Student: The target is 7,8-dihydroneopterin aldolase from Alphaproteobacteria: MDRVRINVTKLALFAYHGVNDEEQRLGQRFYIDMSLIVAPVLATKSDLLDDTISYEDVIHCAEDAFLEKKYRTIERAASAVGSAIMAQFPTIQNLSVTVHKPSAPVAAIFDDVAVTVDFSRDG

The starting nanobody, numbered sequentially along its chain, is: DVQLVESGGGVVQPGGSLRLSCVASGYTSDIDMWGWYRQAPGKEREKVAHIFSSGFTIYADSAKGRFTISRDESKNTVYLQMNSLRPEDTAAYYCRAYLRGEYRFYWGQGTLVTVSS

Predicted starting complex, target first:
């Protein structure tokens, strides 16, 4: 059976995650990268939508989980997104979720802060 | 301003059915996600079902196989068809909408569902 890697790059979401009052009141832009390995996939042979996972549906699942609650840390937000996706799509074997917080309120000069959480379907 | 109005709640016997409706008005940007939530007395509010403008749906485990969320795009209405109702489904049911253009959720005031003999 074929394995397929699907990448979603730089999904932009506005949300209120963070520990500071300003973050939780004002919000900021986050970006989500997702890399998923799906198996088995028949769409590489059949060209049928029912034989593949819908990346649009995966994006919706990520949005739903990311926006459901205000999280204090991006580690928790990434974990919530990945857990929701793994539960919703049984054919995903591996998933990597990266949450970017480029406007993190840190007294330092940097372009970005990001956290990656990896998921594997092992019983 | 944006208002969500639920209707269709009431008293029904176990095994019965109800259809809830939620109508949105006063919005000026697209509604990206619709949801139904419920809150039983003394319990936390919990997700029941969500639907996206694309038609993608997410259900809580307690709702799968018994409840169906749907929407009528032309009427800005979302529905929750509840079948095979059980006493544990007794709760206030709330509609929620997310407007991406505002980065904001809106809630209805709720409609009461009571399942009892």
């Amino acid at each position: 059976m074929d394995r397929v890697r699907i990448n979603v790059t730089k999904l932009a979401l506005f949300a209120y995650h963070g520990v500071n009052d300003e973050e939780q009141r004002l919000g900021q832009r986050f970006y989500i990268d997702m890399s998923l390995i799906v198996a088995p996939v028949l769409a590489t042979k059949s060209d049928l939508l029912d034989d593949t996972i819908s990346y649009e549906d995966v994006i919706h699942c990520a949005e739903d989980a990311f926006l459901e609650k205000k999280y204090r840390t991006i580690e928790r937000a990434a974990s919530a997104v990945g857990s929701a996706i793994m539960a919703q799509f049984p054919t995903i074997q591996n998933l990597s979720v990266t949450v970017h917080k480029p406007s993190a309120p840190v007294a330092a000069i940097f372009d970005d802060v990001a956290v990656t959480v990896d998921f594997s379907r092992d019983g | 301003d944006v208002q969500l109005v639920e209707s269709g709640g009431g008293v029904v016997q176990p095994g019965g059915s109800l259809r809830l409706s939620c109508v949105a008005s006063g919005y000026t940007s697209d509604i990206d996600m619709w949801g139904w939530y419920r809150q039983a007395p003394g319990k936390e509010r919990e997700k029941v079902a969500h639907i996206f403008s694309s038609g993608f749906t997410i259900y809580a485990d307690s709702a799968k196989g018994r409840f169906t969320i749907s929407r009528d795009e032309s009427k800005n209405t979302v529905y929750l068809q509840m079948n095979s109702l059980r006493p544990e489904d007794t709760a206030a049911y709330y509609c929620r909408a997310y407007l991406r253009g505002e980065y904001r959720f809106y809630w209805g005031q709720g409609t009461l569902v009571t399942v009892s003999s």

Tutor: Every structure and every effect on binding here comes from computation, not experiment.

Student: Briefly, what does the nanobody replacement D32Y do to binding?

Tutor: It is predicted to improve it. D32, in CDR1, has no stable contact, whereas tyrosine hydrogen-bonds to target H60 and E63 and rests against the latter. It also removes a negative charge near that glutamate. D32Y is carried forward.

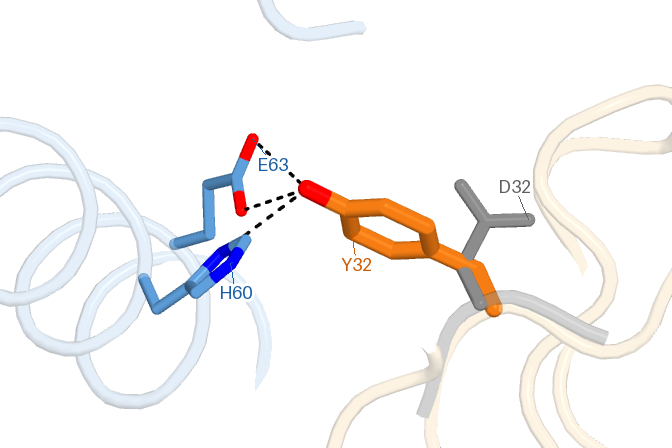
D32Y beside target H60 and E63, with the old side chain gray, the new one orange and target residues blue. In every panel, a dashed line is a polar contact in that particular model; the text follows the consensus of the predictions, so the two can differ.

Student: How should I58L affect complex formation?

Tutor: It is predicted to leave it about the same. In CDR2, leucine keeps isoleucine's contact with target D64 and also reaches target Q88. Either aliphatic shape seems to fit, and I58 stays.

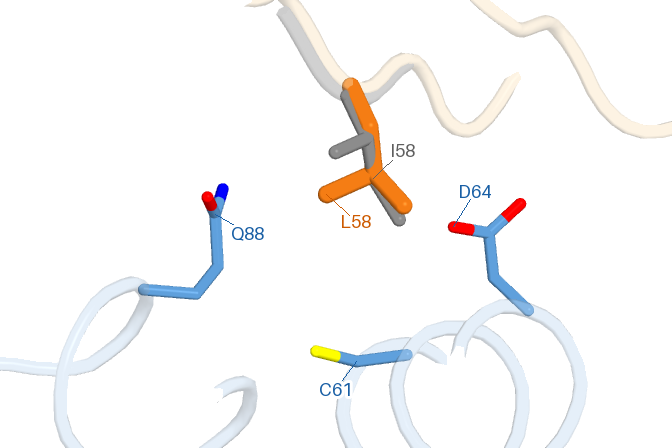
I58L with target C61, D64 and Q88.

Student: Is I58K an upgrade over the best design so far?

Tutor: No, it's a large predicted downgrade. Isoleucine lies against target D64, but the lysine variant cannot be placed reliably. A nearby acid is apparently not enough to make lysine a substitute for compact nonpolar packing.

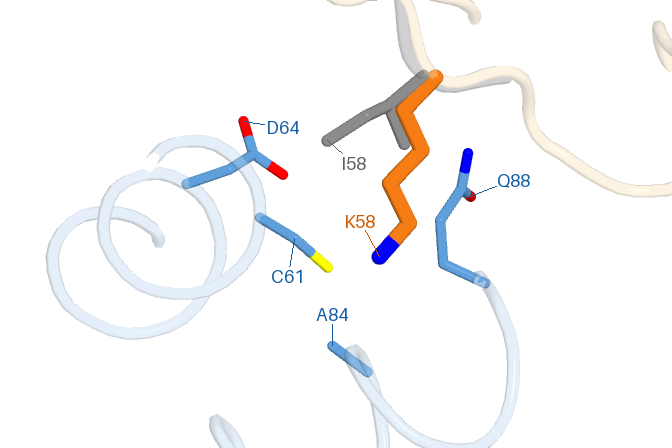
I58K laid onto the earlier pose, with target C61, D64, A84 and Q88.

Student: What does F56L/Y98D/Y103I do to binding?

Tutor: It is predicted to impair it severely. In CDR2, leucine keeps F56's contacts with target D57 and Q88 but loses target H60. In CDR3, position 98 lets go of target L67, while position 103 loses its packing against target F14 and its hydrogen bonds with target Y16 and R29. The nanobody shifts, and no single replacement can be blamed.

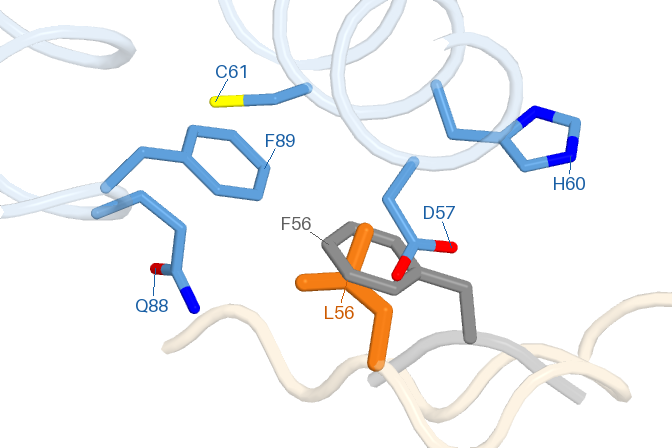
F56L with target D57, H60, C61, Q88 and F89.

Student: What is the prediction for complex formation with F56I/R96H/F105Y?

Tutor: It is predicted to be strongly disfavoured. Beforehand, F56 lies against target D57, H60 and Q88, while in CDR3 R96 forms a salt bridge with target E68 and F105 touches target L67. The variant has no dependable placement, so which change matters is unclear.

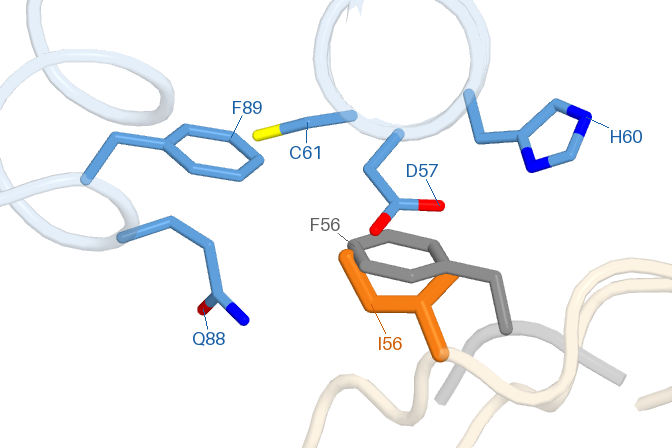
F56I with target D57, H60, C61, Q88 and F89.

Student: Is F56K alone an upgrade?

Tutor: No, it's a large downgrade in predicted binding, with no trustworthy arrangement of the complex. Lysine might seem a partner for target D57, but a flexible charged chain probably cannot replace a flat ring lying against the target's helices.

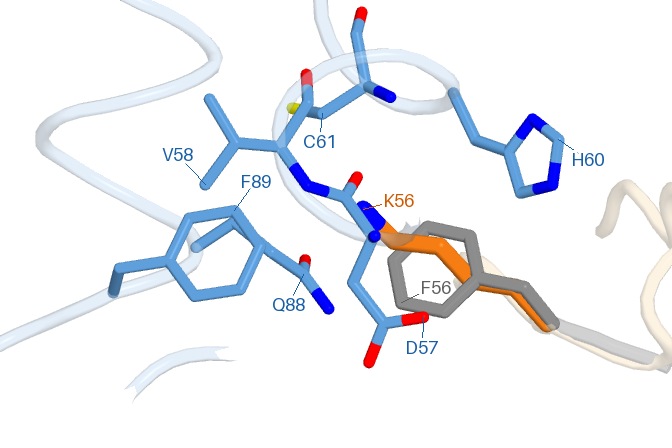
F56K laid onto the earlier pose, with target D57, V58, H60, C61, Q88 and F89.

Student: Briefly, Y32G and binding?

Tutor: Essentially no predicted effect. Glycine gives up the hydrogen bonds to target H60 and E63, while the nanobody's F56 picks up target C61 and F89. That may compensate, or the earlier gain may owe more to removing aspartate than to adding tyrosine.

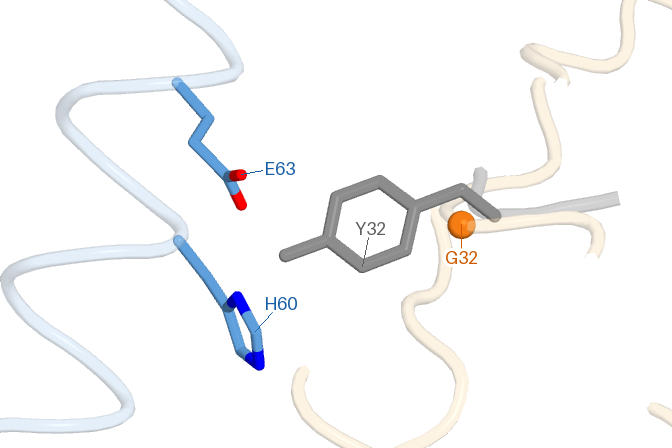
Y32G with target H60 and E63.

Student: And how does complex formation respond to Y32N?

Tutor: It is predicted to be about unchanged. Asparagine also loses tyrosine's contacts, while the nanobody's F56 gains target C61 and F89 and its I58 gains target C61. Very different neutral residues fare alike, which suggests that shedding the negative charge is what counts. Y32 stays.

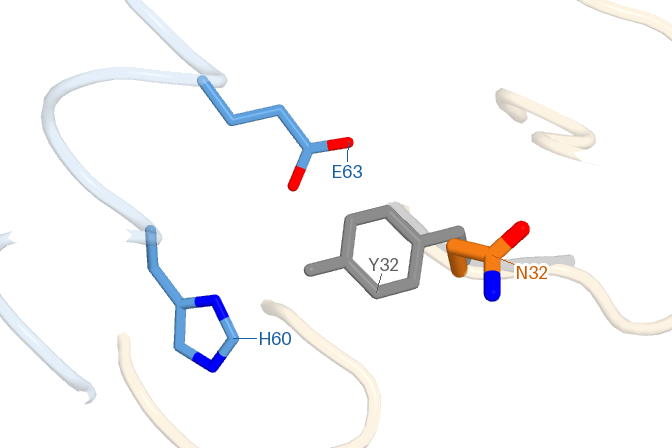
Y32N with target H60 and E63.

Student: Is F105W an upgrade over the best design so far?

Tutor: Yes, it's a predicted upgrade. Phenylalanine only rests on target L67, whereas tryptophan's ring NH can donate a hydrogen bond to that residue's backbone. The nanobody's M33 now touches target L67 too, and target E68 trades its contacts with the nanobody's Y37 and R96 for packing and a salt bridge with framework K47. The gain may reflect this whole rearrangement. F105W is carried forward.

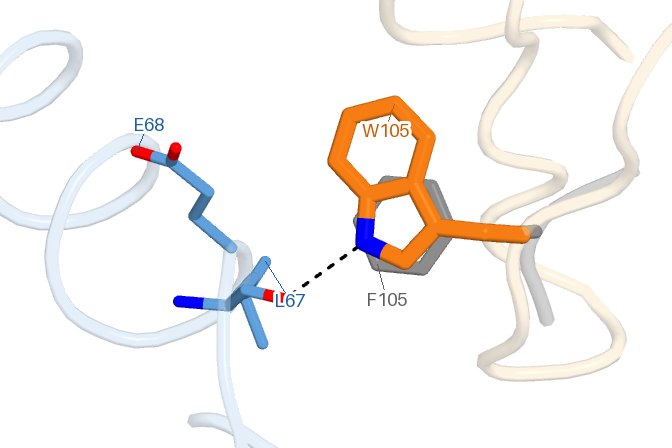
F105W with target L67 and E68.

Student: What does H50Y do to binding?

Tutor: It is expected to impair it greatly. H50, in CDR2, sits against target D64 and hydrogen-bonds to it, while tyrosine only grazes it. The longer side chain probably cannot put its donor where the carboxylate needs it.

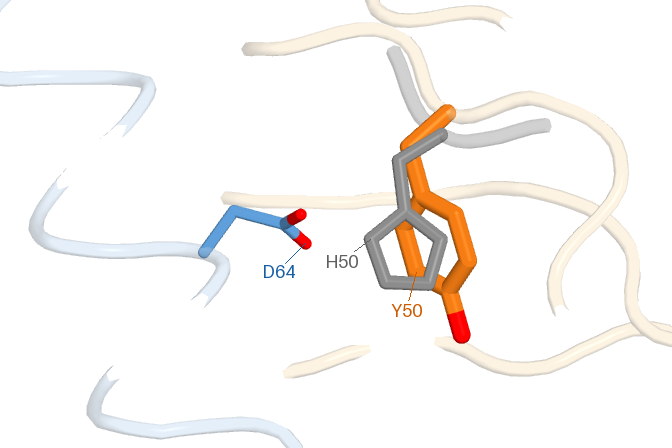
H50Y with target D64.

Student: How should D30S/I58L/E102N affect complex formation?

Tutor: It is predicted to be strongly disfavoured. The nanobody sits differently, with position 58 moving from target D64 to target P90. Position 102, in CDR3, loses its faint touch on target Y16, and position 30, in CDR1, has no lasting contact either way. These contacts don't explain the move, especially as I58L alone is tolerated in the earlier design.

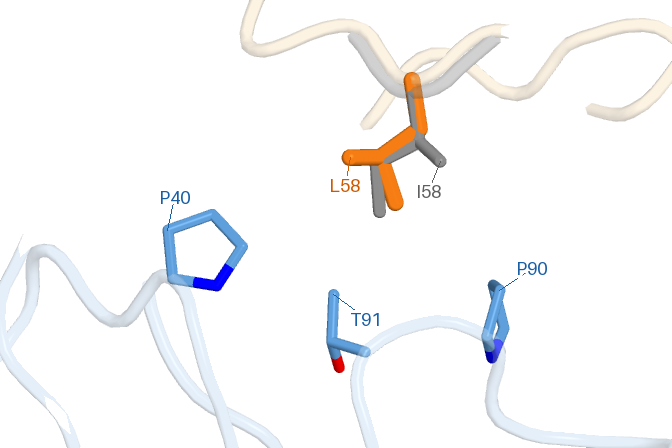
I58L with target P40, P90 and T91, the old binder laid onto the new pose.

Student: Is E102N by itself an upgrade?

Tutor: No, it's predicted to be a sideways move. Glutamate and asparagine both merely brush target Y16, so this charge seems to matter little. E102 stays.

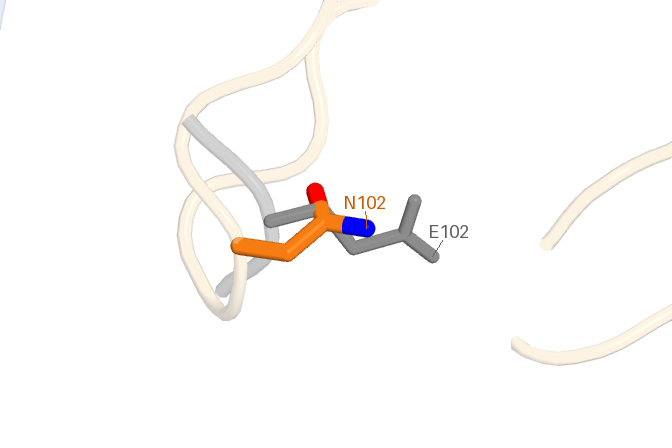
E102N, with no target residue close enough to draw.

Student: Briefly, E102A and binding?

Tutor: No appreciable effect is predicted. Alanine also just brushes target Y16, which fits a peripheral position. The nanobody's F56 picks up target Q88, but the best design so far is unchanged.

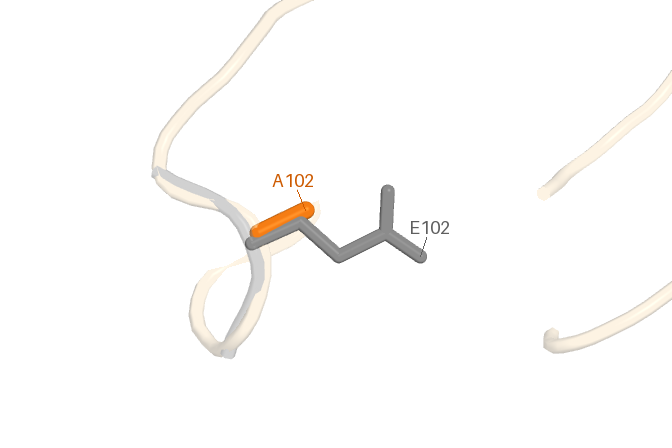
E102A, with no target residue near enough to show.

Student: How does F56I alone affect complex formation?

Tutor: It is predicted to be strongly disfavoured. Phenylalanine lies against target D57 and H60, and the isoleucine variant finds no reliable placement. Being nonpolar seems insufficient without the ring's reach and flat face, so F56 stays.

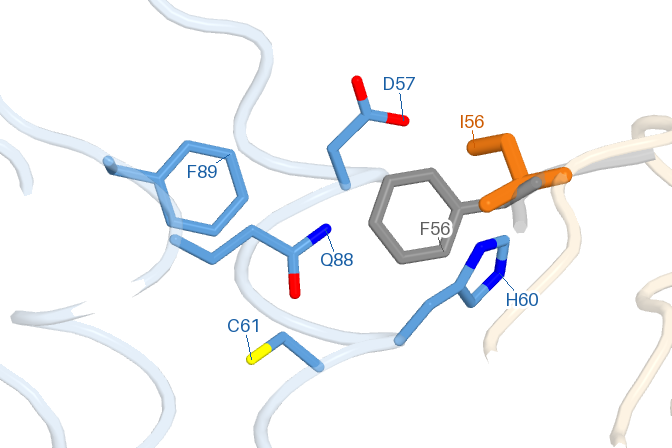
F56I with target D57, H60, C61, Q88 and F89.

Student: Is D30S/M33I/R104Q an upgrade over the best design so far?

Tutor: Yes, it's a predicted upgrade. In CDR3, R104 hardly reaches target Y16, whereas glutamine hydrogen-bonds to it. In CDR1, position 30 still lacks a stable contact, and M33's packing against target L67 gives way to light touches on target D64 and L67. Framework Y37 also regains its hydrogen bond to target E68, and the nanobody's F56 meets target Q88 again. The glutamine plausibly helps, but no variant isolates it. All three replacements are carried forward.

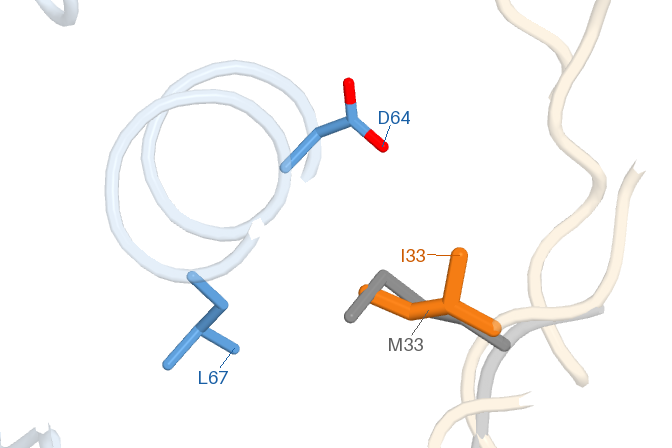
M33I with target D64 and L67.

Student: What does Y32S/S54N/F56K do to binding?

Tutor: It is predicted to impair it severely. Y32, CDR2's S54 and F56 all meet target H60, the first two through hydrogen bonds, and the variant cannot be placed with confidence. F56K could suffice, given its earlier result, but the other replacements are not tested separately.

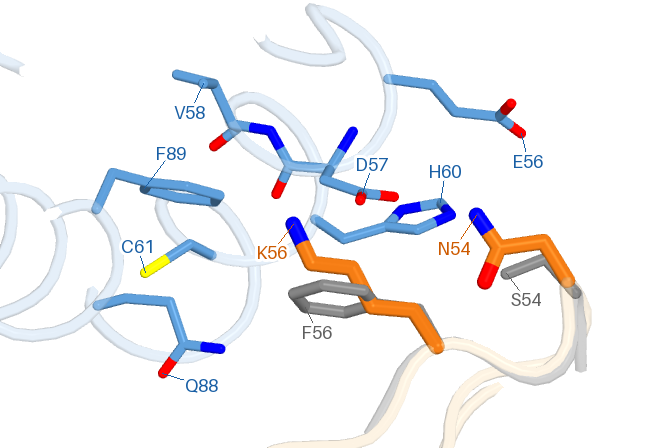
F56K and S54N laid onto the earlier pose, with target E56, D57, V58, H60, C61, Q88 and F89.

Student: How should I58G affect complex formation?

Tutor: It is predicted to be strongly disfavoured. Glycine loses the packing against target D64, and the hydrogen bonds from the nanobody's H50 to target D64 and from its Y32 to target H60 disappear too. Isoleucine's nonpolar bulk may help seat the surrounding interface.

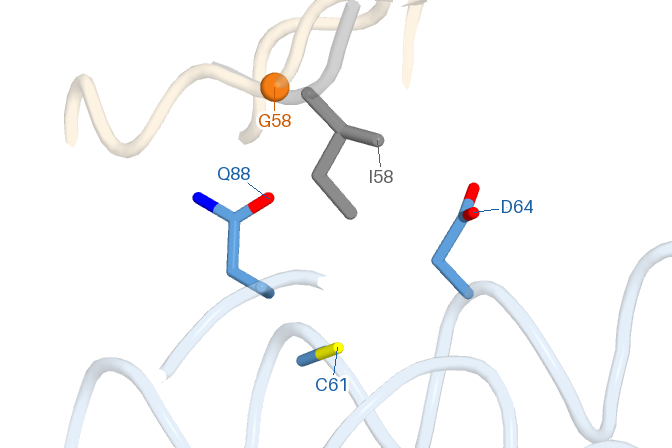
I58G with target C61, D64 and Q88.

Student: Is W105I an upgrade?

Tutor: No, it's a predicted downgrade. Tryptophan here covers target L67 and E68 and hydrogen-bonds to the former's backbone. Isoleucine, smaller and without a side-chain donor, scarcely reaches target L67. The nanobody's R96 takes over the backbone bond, apparently without making up the loss.

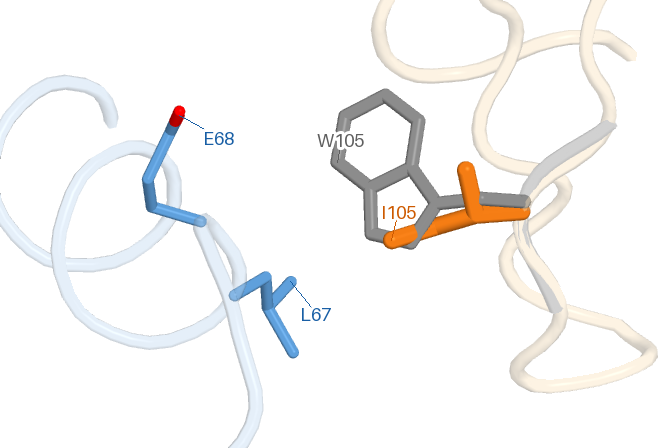
W105I with target L67 and E68.

Student: Briefly, F56R and binding?

Tutor: It is predicted to impair it greatly. In place of the ring's packing against target D57, H60 and Q88, no convincing complex emerges. Arginine has a flat end, but it seems no better a substitute than lysine.

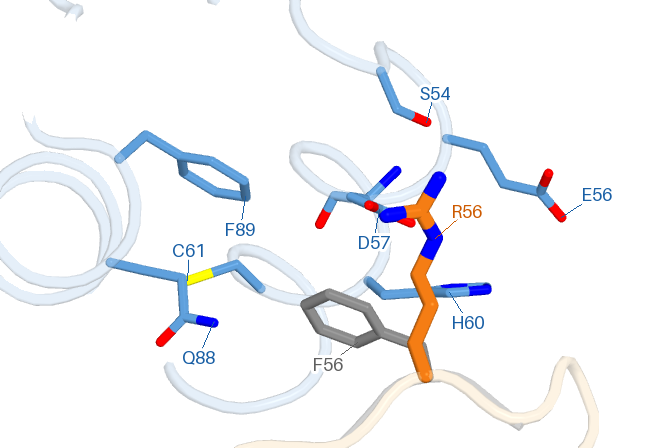
F56R laid onto the earlier pose, with target S54, E56, D57, H60, C61, Q88 and F89.

Student: Which design is best overall?

Tutor: The one carrying D30S/D32Y/M33I/R104Q/F105W, with far better predicted binding than the start and a confidently modelled interface: DVQLVESGGGVVQPGGSLRLSCVASGYTSSIYIWGWYRQAPGKEREKVAHIFSSGFTIYADSAKGRFTISRDESKNTVYLQMNSLRPEDTAAYYCRAYLRGEYQWYWGQGTLVTVSS

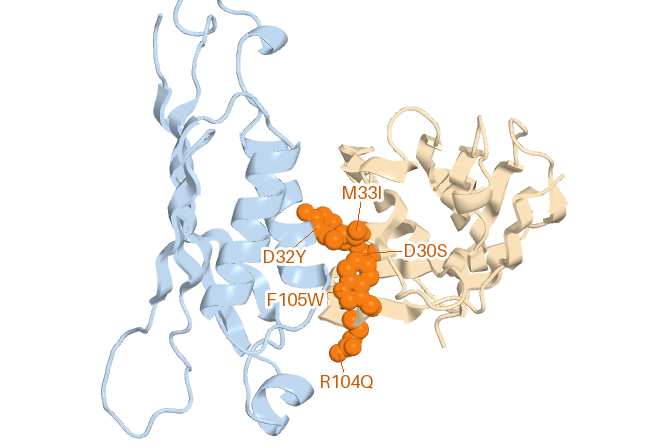
The final complex, with the target pale blue, the binder pale orange and side chains that differ from the start as orange spheres.

Student: What does this target want from a binder?

Tutor: The predictions favour close packing and well-placed hydrogen bonds along its acidic helix. On the nanobody, that means phenylalanine at 56, a bulky aliphatic residue at 58, histidine at 50 facing target D64, and tryptophan at 105 over target L67 and E68. Position 32 accepts several neutral residues, and 102 is tolerant. The nanobody's K47 and R100 supply salt bridges, and its Y103 and Q104 engage target Y16, though their separate contributions are untested.

The predictions argue against aspartate at 32, tyrosine at 50, glycine at 58 and isoleucine at 56 or 105. They also disfavour trading the packing at 56 or 58 for positive charge, however acidic the neighbouring target surface looks.